# Minibinder variants against a GspE N-terminal domain-containing protein

The target was a bacterial type II secretion system protein GspE N-terminal domain-containing protein.

Target sequence: MLHVTKTTIIKPAESMPKKLAKKLLGEILQEAGLVSAAQIQIALQDQSIYDDMRIGEILALRGWLKQETADFFAERFPALVKQPNKKPLGVYLKEAALLDDHQIKILLAEQQKNPTPRIRFGKLVVLKGWLKQDTVDFFLDNLAARAEQDKVYISQTVLKTLTNHPFPNK

Starting binder sequence: MSFAGRAYRRAIRKLRESGSPGKEPYREAYEDFQKIYERAVRRISEKDVRRMEKRLEMLQYLISEAP

Predicted structure:
């Protein structure tokens, strides 16, 4: 694993300076708990043979990850991480194809049954067994604000999406 | 993206919508890609020909491994 800090003791094959601001797609997917280290190694082996295929395409072709999920992390995630305007967790999970509209409706209905205190959206997703805690934590750490967005506006955000009302800050 | 990559993505488009392809979806993708290969092989670079042939090999391998 490459360190974020500069060091001369890490030796990738190409001996390049450390890319402190950039992570490889496979590393991101593994940190998100979506693929295993073994699956990444197999996909890297495939890529050495099929050298103009992307890792996400290979993972999807092998059936280990949805193509839409791979595309989200390859194409949208880098820009979304840098955006200061963070959206609620459920929006990102849907954009990543990790939840569908039916699952979101179930969670919203459950939140409405227990409105005081309202159970956080990310906690419900894990309690339902639909996503691992590691995956939810990855999205909270990198895209959605962990305490404020998950706590306050999950149901309001989904209602806005369903009703087509414009978001106040978008 | 190379010619081989663009042609390959077109041929495997249906597989992108499947979470766990079986033998028949892979076989259909192989056949679609093979048609593109046969039409292009005389008009593209030898490097692109080799890239397309490697993708046909990968599809054959995945057909053999699929349930």

All structures and outcomes were computed rather than measured, with each mutation's effect judged from how a structure prediction model scored the interface.

## Helix 3 and the loop after helix 1

The variant M58F was predicted to bind more tightly than the starting design. Met58, in the binder's helix 3, had rested against target Asp46, Tyr50, Met53 and Leu61. Phenylalanine kept these neighbours and also reached target Ile58, while binder Ile12 came up against target Leu61. A broad, rigid ring probably filled this largely nonpolar patch better than a flexible methionine. The variant became the template, the best design so far, on which the next mutation was made.

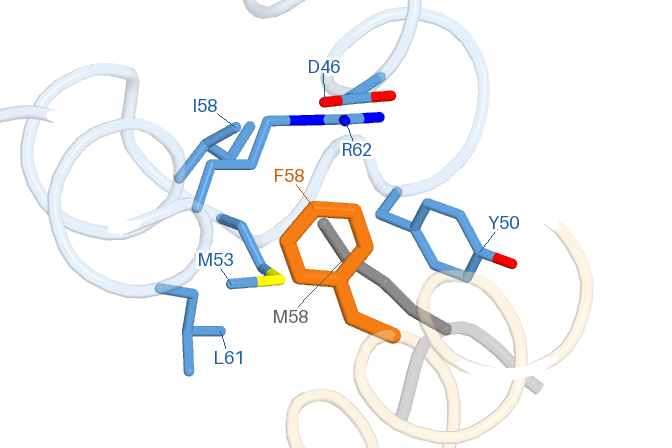
M58F beside target Asp46, Tyr50, Met53, Ile58, Leu61 and Arg62, with the old side chain in gray, the new one in orange and target residues in blue. Only one of the repeated predictions is pictured each time, with dashes for its possible hydrogen bonds; the discussion ignores those that don't recur across predictions.

With P21F, the modelled interaction got stronger. Pro21, in the binder loop following helix 1, had only grazed target Arg62, whereas phenylalanine lay against target Leu61 and Gly63. Glycine has no side chain and leaves backbone exposed, which may have given the ring a flat surface to cover. Phe21 was carried forward.

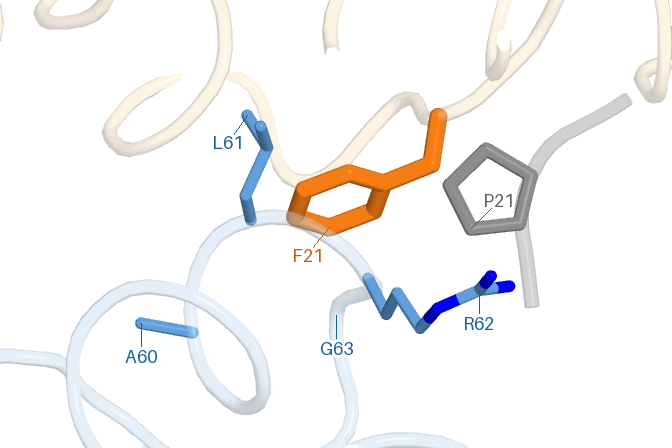
P21F with target Ala60, Leu61, Arg62 and Gly63.

The pair K54I/L62Y ranked far lower than the template. In the binder's helix 3, Lys54 had hydrogen-bonded to the backbone of target Ile49, and Leu62 had sat against target Leu61 and Arg62. The variant could not be placed reliably on the target, so its contacts were unknown. Isoleucine cannot donate a side-chain hydrogen bond and tyrosine may have been too bulky, but neither mutation could be singled out. Both were discarded.

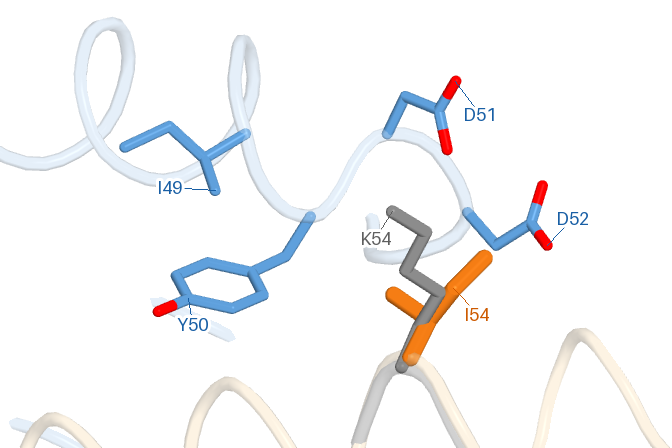
K54I near target Ile49, Tyr50, Asp51 and Asp52, with the variant overlaid on the earlier design's pose.

## Helix 1 and target residues 57 to 71

I12V/E28R was superior by the score. In the binder's helix 1, Ile12 now only brushed target Leu61, and the shorter valine settled against target Ala60. Binder Tyr8 also gained a hydrogen bond to the backbone of target Glu57, suggesting that helix 1 seated more closely. Position 28, in helix 2, had no lasting contact with the target as either glutamate or arginine. The contacts pointed toward valine, though its effect was not isolated, and both mutations entered the template.

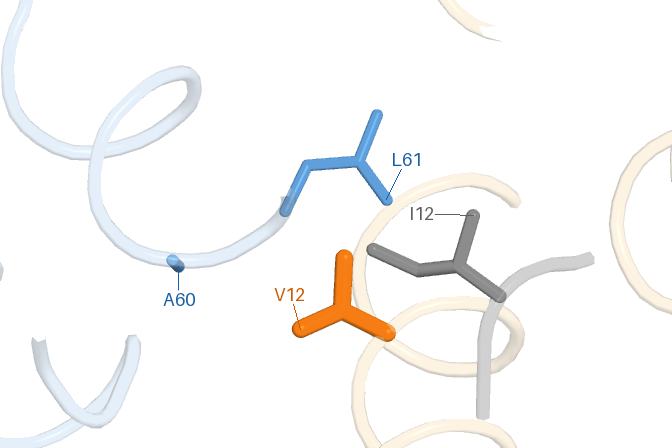
I12V with target Ala60 and Leu61.

R9L/V12L was predicted to bind much more weakly and was not kept. Binder Arg9, in helix 1, had formed salt bridges with target Glu57 and Asp71 while leaning on Gln67; leucine retained only the Gln67 contact. Binder Leu12 met target Leu61 in place of Ala60, and binder Arg16 lost both its hydrogen bond to the target's Leu65 backbone and its contact with Lys66. A new salt bridge from binder Arg51 to target Asp52 did not compensate. The lost charge, the extra bulk at position 12, or both could have been responsible.

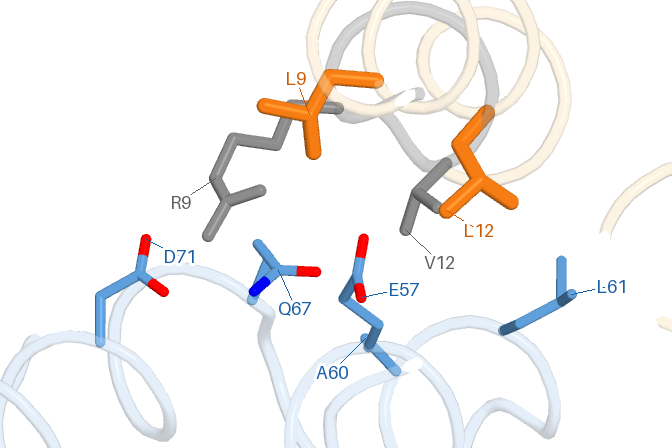
R9L/V12L with target Glu57, Ala60, Leu61, Gln67 and Asp71.

The modelled interaction also became far weaker with R9H/L59P, and no trustworthy placement emerged. Histidine is shorter than arginine and mostly uncharged, so it was a poor candidate for bridging to target Glu57 and Asp71. Binder Leu59 had rested on target Leu61, and a proline there risked breaking helix 3. Either could explain the result, and the template stayed as it was.

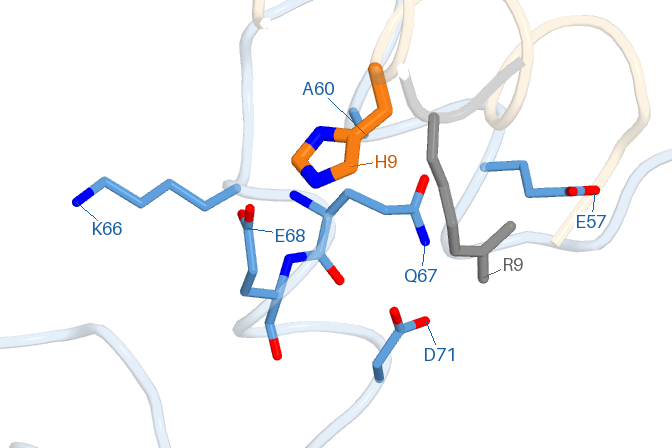
R9H near target Glu57, Gln67, Glu68 and Asp71, with the variant overlaid on the earlier design's pose.

## Aromatic contacts and the target's acidic side chains

E57R/F58V, in the binder's helix 3, was inferior by the score and was set aside. Binder Glu57 had lain against target Tyr50, which arginine merely skimmed. Val58 still touched target Tyr50, Met53 and Leu61 but no longer reached Asp46 or Ile58. Binder Leu59 also came away from target Leu61, although binder Lys54 gained a salt bridge to target Asp51. An underfilled patch at position 58 was a plausible cause, but the arginine may have contributed.

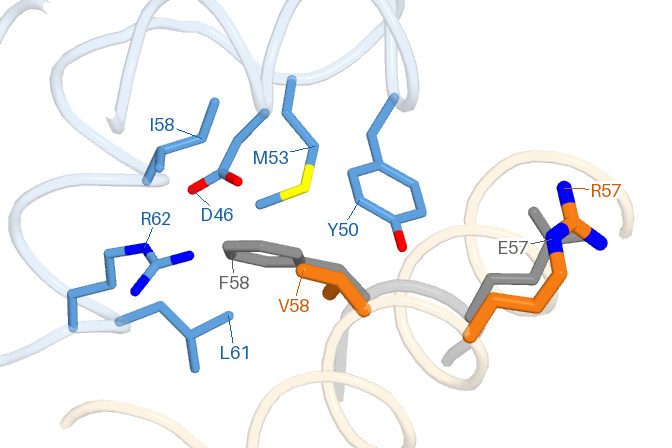
E57R/F58V with target Asp46, Tyr50, Met53, Ile58, Leu61 and Arg62.

F21H was expected to hurt considerably. The binder's Phe21 had covered target Leu61, Arg62 and Gly63, while histidine made no persistent contact. The losses spread along the binder: Tyr8 left target Met53, Arg16 left target Lys66, and Tyr26 lost its hydrogen bond to the target's Leu61 backbone. Together with the earlier proline, this suggested that the loop needed a large nonpolar group, which a smaller polar ring could not supply. Phe21 stayed.

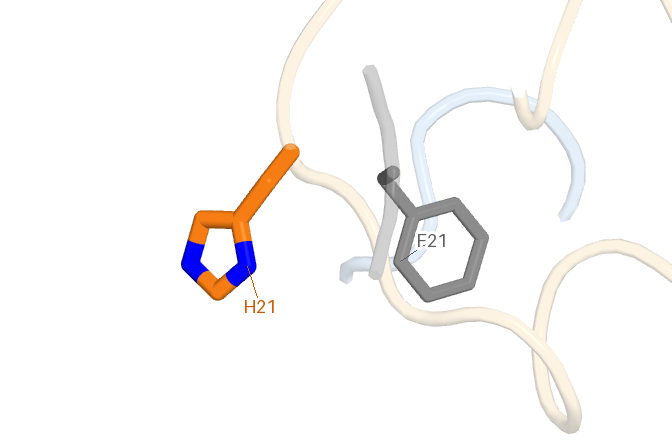
F21H with the old binder overlaid on the new pose and no target residue near enough to be drawn.

R9Y ranked far below the template and was dropped. Binder Tyr9 still leaned on target Gln67, but the salt bridges to target Glu57 and Asp71 disappeared. Because this mutation was made alone, it showed that position 9 mattered in its own right. The likely requirement was a long, positively charged side chain facing the target's carboxylates, which leucine and histidine had also failed to provide.

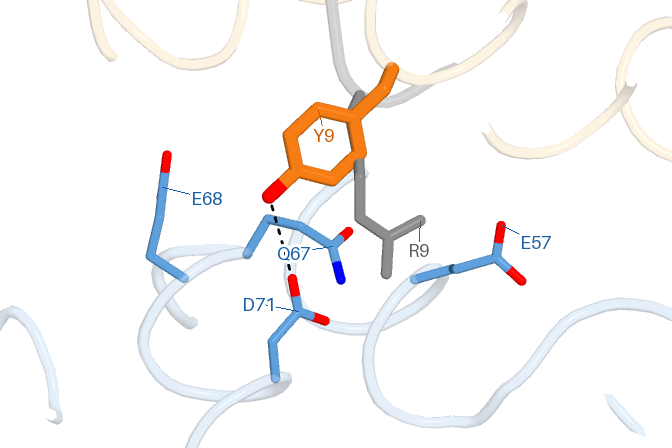
R9Y with target Glu57, Gln67, Glu68 and Asp71.

With F58L, predicted binding was much weaker. Like valine, leucine kept target Tyr50, Met53 and Leu61 but fell short of Asp46 and Ile58. Helix 1 was affected too: binder Tyr8 lost its contact and backbone hydrogen bond with target Glu57, and binder Val12 left target Ala60, though binder Arg16 found a salt bridge to target Glu68. Hydrophobicity alone seemed insufficient at position 58, where the ring's size and shape may have set the seating of the whole binder. Phe58 was retained.

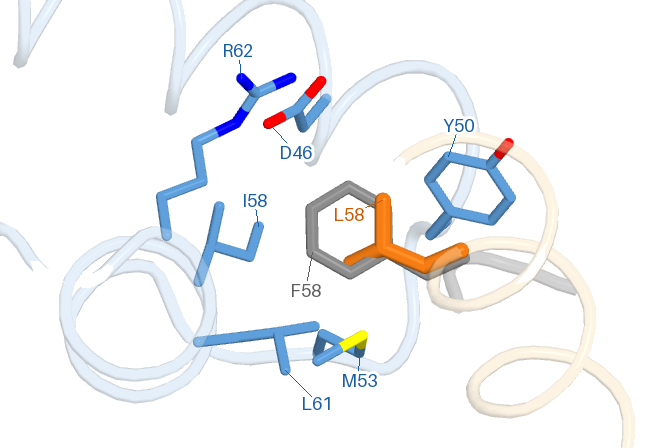
F58L with target Asp46, Tyr50, Met53, Ile58, Leu61 and Arg62.

## Both sides of target Leu61

E65R left the ranking essentially unchanged. Glu65, at the end of the binder's helix 3, had formed a salt bridge with target Arg62. The new arginine had no stable partner, and binder Phe58 gained contact with target Arg62. The salt bridge appeared dispensable, perhaps because charge pairs at the rim of an interface compete with water. The template kept Glu65.

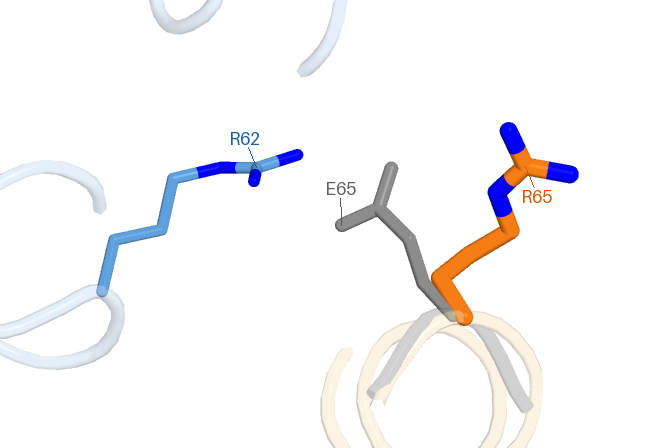
E65R with target Arg62.

L62Q made the modelled interaction far weaker and was rejected. Binder Leu62 had touched target Leu61 and Arg62, but glutamine held only Arg62. Binder Tyr8 lost its hydrogen bond to the target's Glu57 backbone, and binder Val12 left target Ala60. Binder Arg16 traded its bond to the target's Leu65 backbone for contact with Gln67 and a salt bridge to Glu68. A polar amide was probably a poor cover for target Leu61, and the change apparently shifted helix 1 as well.

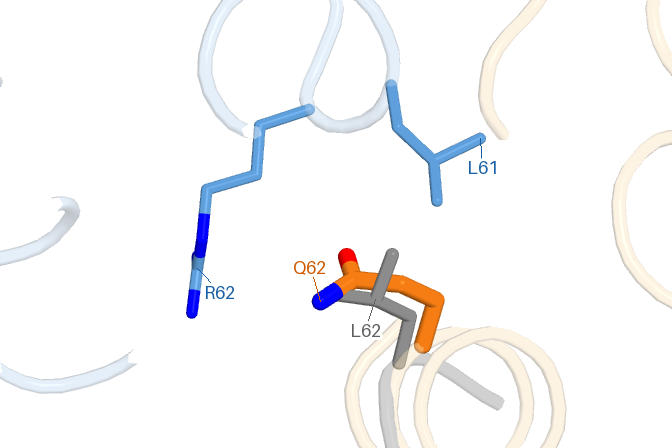
L62Q with target Leu61 and Arg62.

R9L/L15I, in the binder's helix 1, was far inferior by the score. Leu9 made no sustained contact, giving up the salt bridges to target Glu57 and Asp71 and the contact with Gln67. Position 15 just grazed target Leu61 both before and after. Binder Val12 lost target Ala60, and binder Arg16 lost its hydrogen bond to the target's Leu65 backbone. The result fitted the other replacements of Arg9, although a cost from Ile15 could not be excluded. Neither mutation was kept.

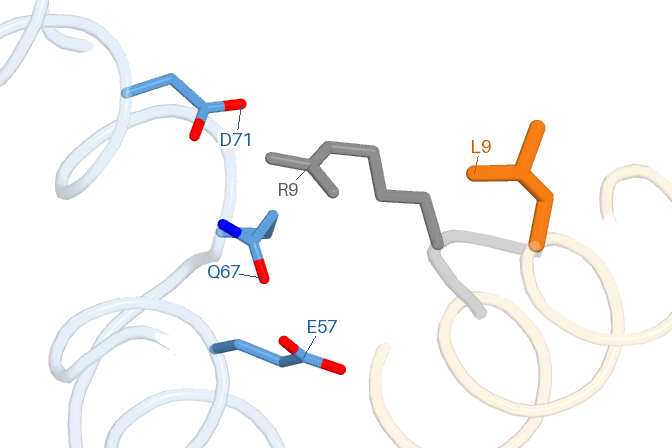
R9L with target Glu57, Gln67 and Asp71.

## Helix 3 along target residues 50 to 53

E57A/F58L was predicted to bind more weakly, leaving the template in place. Binder Ala57 hardly reached target Tyr50, and binder Leu58 again missed target Asp46 and Ile58. As with F58L alone, binder Tyr8 and Val12 came away from target Glu57 and Ala60. Binder Arg16 and Lys54 gained salt bridges to target Glu68 and Asp51, respectively. The drop was smaller than for F58L alone, a difference the contacts did not clearly explain.

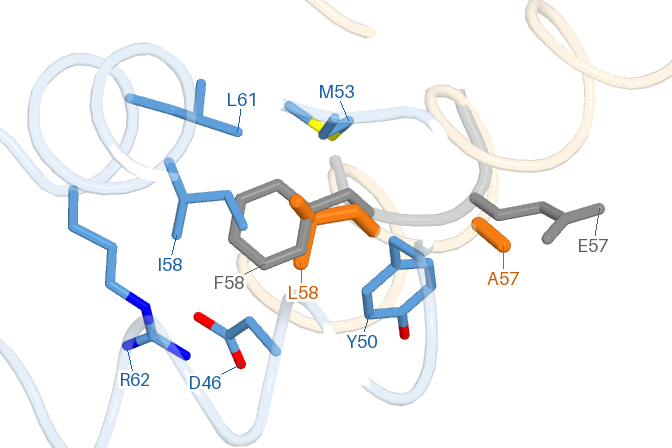
E57A/F58L with target Asp46, Tyr50, Met53, Ile58, Leu61 and Arg62.

R55I/Y61W ranked higher and became the new template. Binder Arg55 had touched target Met53 and formed a salt bridge with target Glu57. Isoleucine kept the Met53 contact, and binder Arg51 took over the bridge. Binder Tyr61 had only skimmed target Asp46, Tyr50 and Arg62, whereas tryptophan rested firmly on Tyr50. Meanwhile, binder Tyr8 left target Met53 and gained contact and a hydrogen bond with target Gln67. Better nonpolar coverage of Met53 and Tyr50 was a plausible explanation, but the credit could not be divided between the mutations.

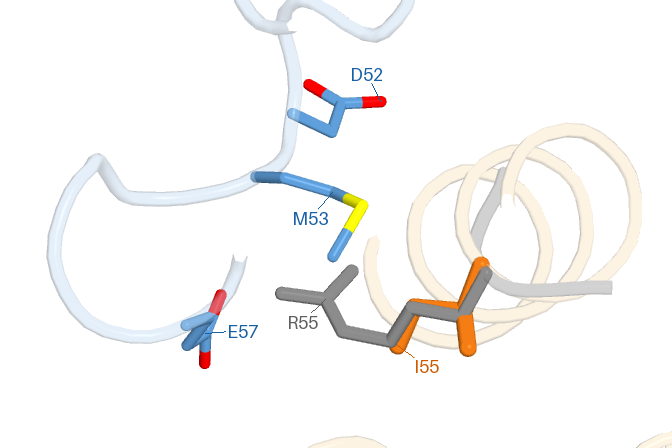
R55I with target Asp52, Met53 and Glu57.

E57K was expected to make little difference and was not adopted. Binder Lys57 lay against target Tyr50 as glutamate had, although binder Leu62 lost its contact with target Leu61. Tolerance of a charge reversal suggested that this position met the tyrosine mainly through the carbon portion of its side chain.

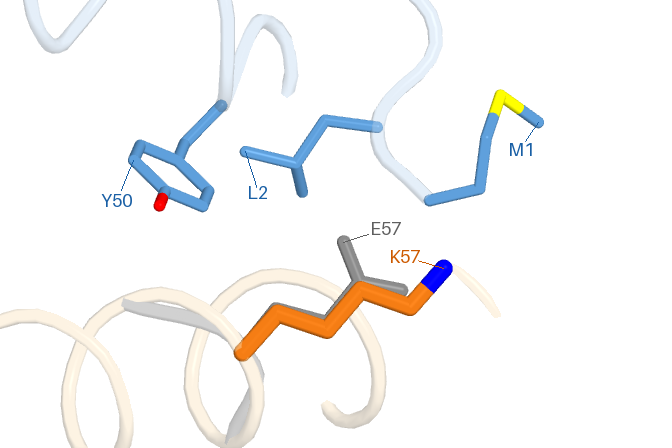
E57K with target Met1, Leu2 and Tyr50, with the old binder overlaid on the new pose.

For E57R/L62R, predicted binding was far weaker, and both mutations were discarded. Binder Arg57 only brushed target Tyr50. Binder Arg62 gave up leucine's nonpolar contacts and placed a positive charge beside the target's own Arg62. Binder Val12, Ile55 and Glu65 lost their respective target partners Ala60, Met53 and Arg62. A salt bridge from binder Lys54 to target Asp52 and a contact from binder Trp61 to target Arg62 did not make up for this. Since lysine was tolerated at position 57 and L62Q alone had been costly, position 62 was the likelier cause.

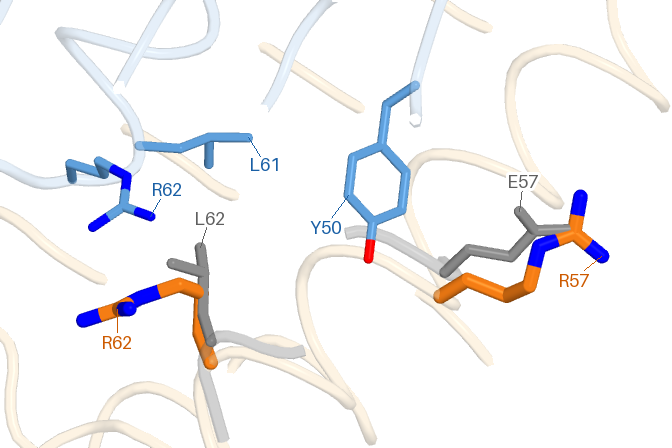
E57R/L62R with target Tyr50, Leu61 and Arg62.

R51L/W61Y ranked about level with the template and did not replace it. Binder Arg51 had touched target Asp52 and bridged to target Glu57, but had also sat near the like charge of target Arg54. Leucine removed both the attraction and the repulsion, touching target Asp52 and Met53, while binder Arg50 gained a salt bridge to Asp52. Binder Tyr61 again made only glancing contacts. The effects may have cancelled, or both may have been small; either way, tryptophan was not essential in this background.

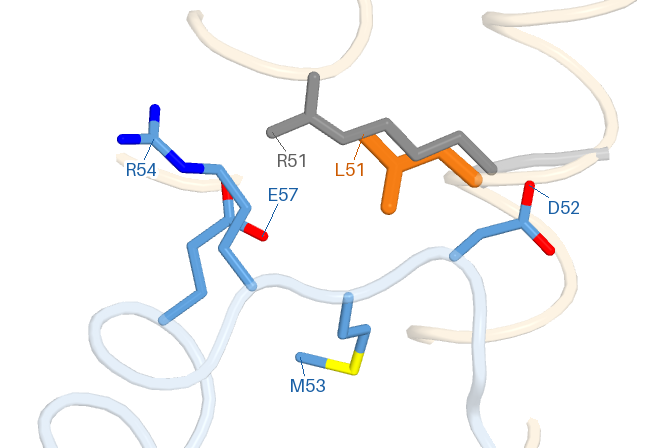
R51L with target Asp52, Met53, Arg54 and Glu57.

## The resulting design and the target's preferences

The best design overall carried I12V/P21F/E28R/R55I/M58F/Y61W. It ranked far higher than the starting design, and its interface was predicted with confidence.

Final binder sequence: MSFAGRAYRRAVRKLRESGSFGKEPYRRAYEDFQKIYERAVRRISEKDVRRMEKILEFLQWLISEAP

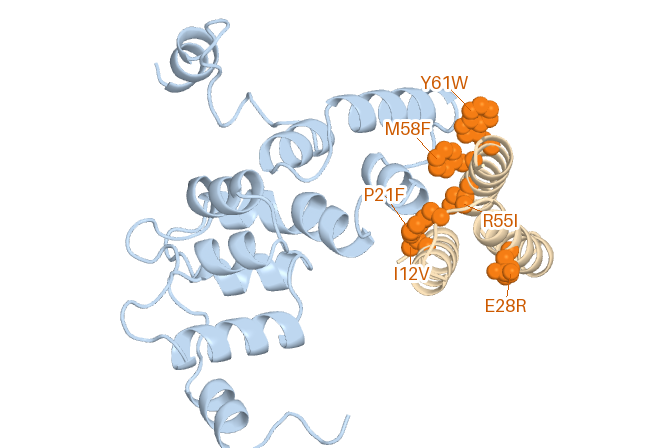
The whole final complex, with the target in pale blue, the binder in pale orange and side chains that differ from the start as orange spheres.

The predictions favored a binder that surrounded target Leu61 with nonpolar side chains and anchored helix 1 by charge. Four binder positions had the clearest support from single mutations. Position 58 preferred phenylalanine, which spanned target Tyr50, Met53, Ile58 and Leu61. Position 21 also preferred phenylalanine, laid over target Leu61 to Gly63. Position 62 suited leucine, beside target Leu61 and Arg62. Position 9 called for arginine, which in the final model bridged to target Asp71 and leaned on Gln67.

Valine at binder position 12, isoleucine at 55 and tryptophan at 61 were favored only as parts of pairs. Binder Tyr8, Arg16 and Tyr26 hydrogen-bonded to the target backbone at Glu57, Leu65 and Leu61; they were never mutated, but several lower-ranking variants lost one or more of these bonds. Binder positions 57 and 65 tolerated reversal of their charge.

The predictions argued against smaller aliphatic residues at binder position 58, histidine at 21, polar or positive residues at 62, uncharged residues at 9 and, less directly, proline within helix 3. New salt bridges at the rim did not rescue variants that had lost these central contacts.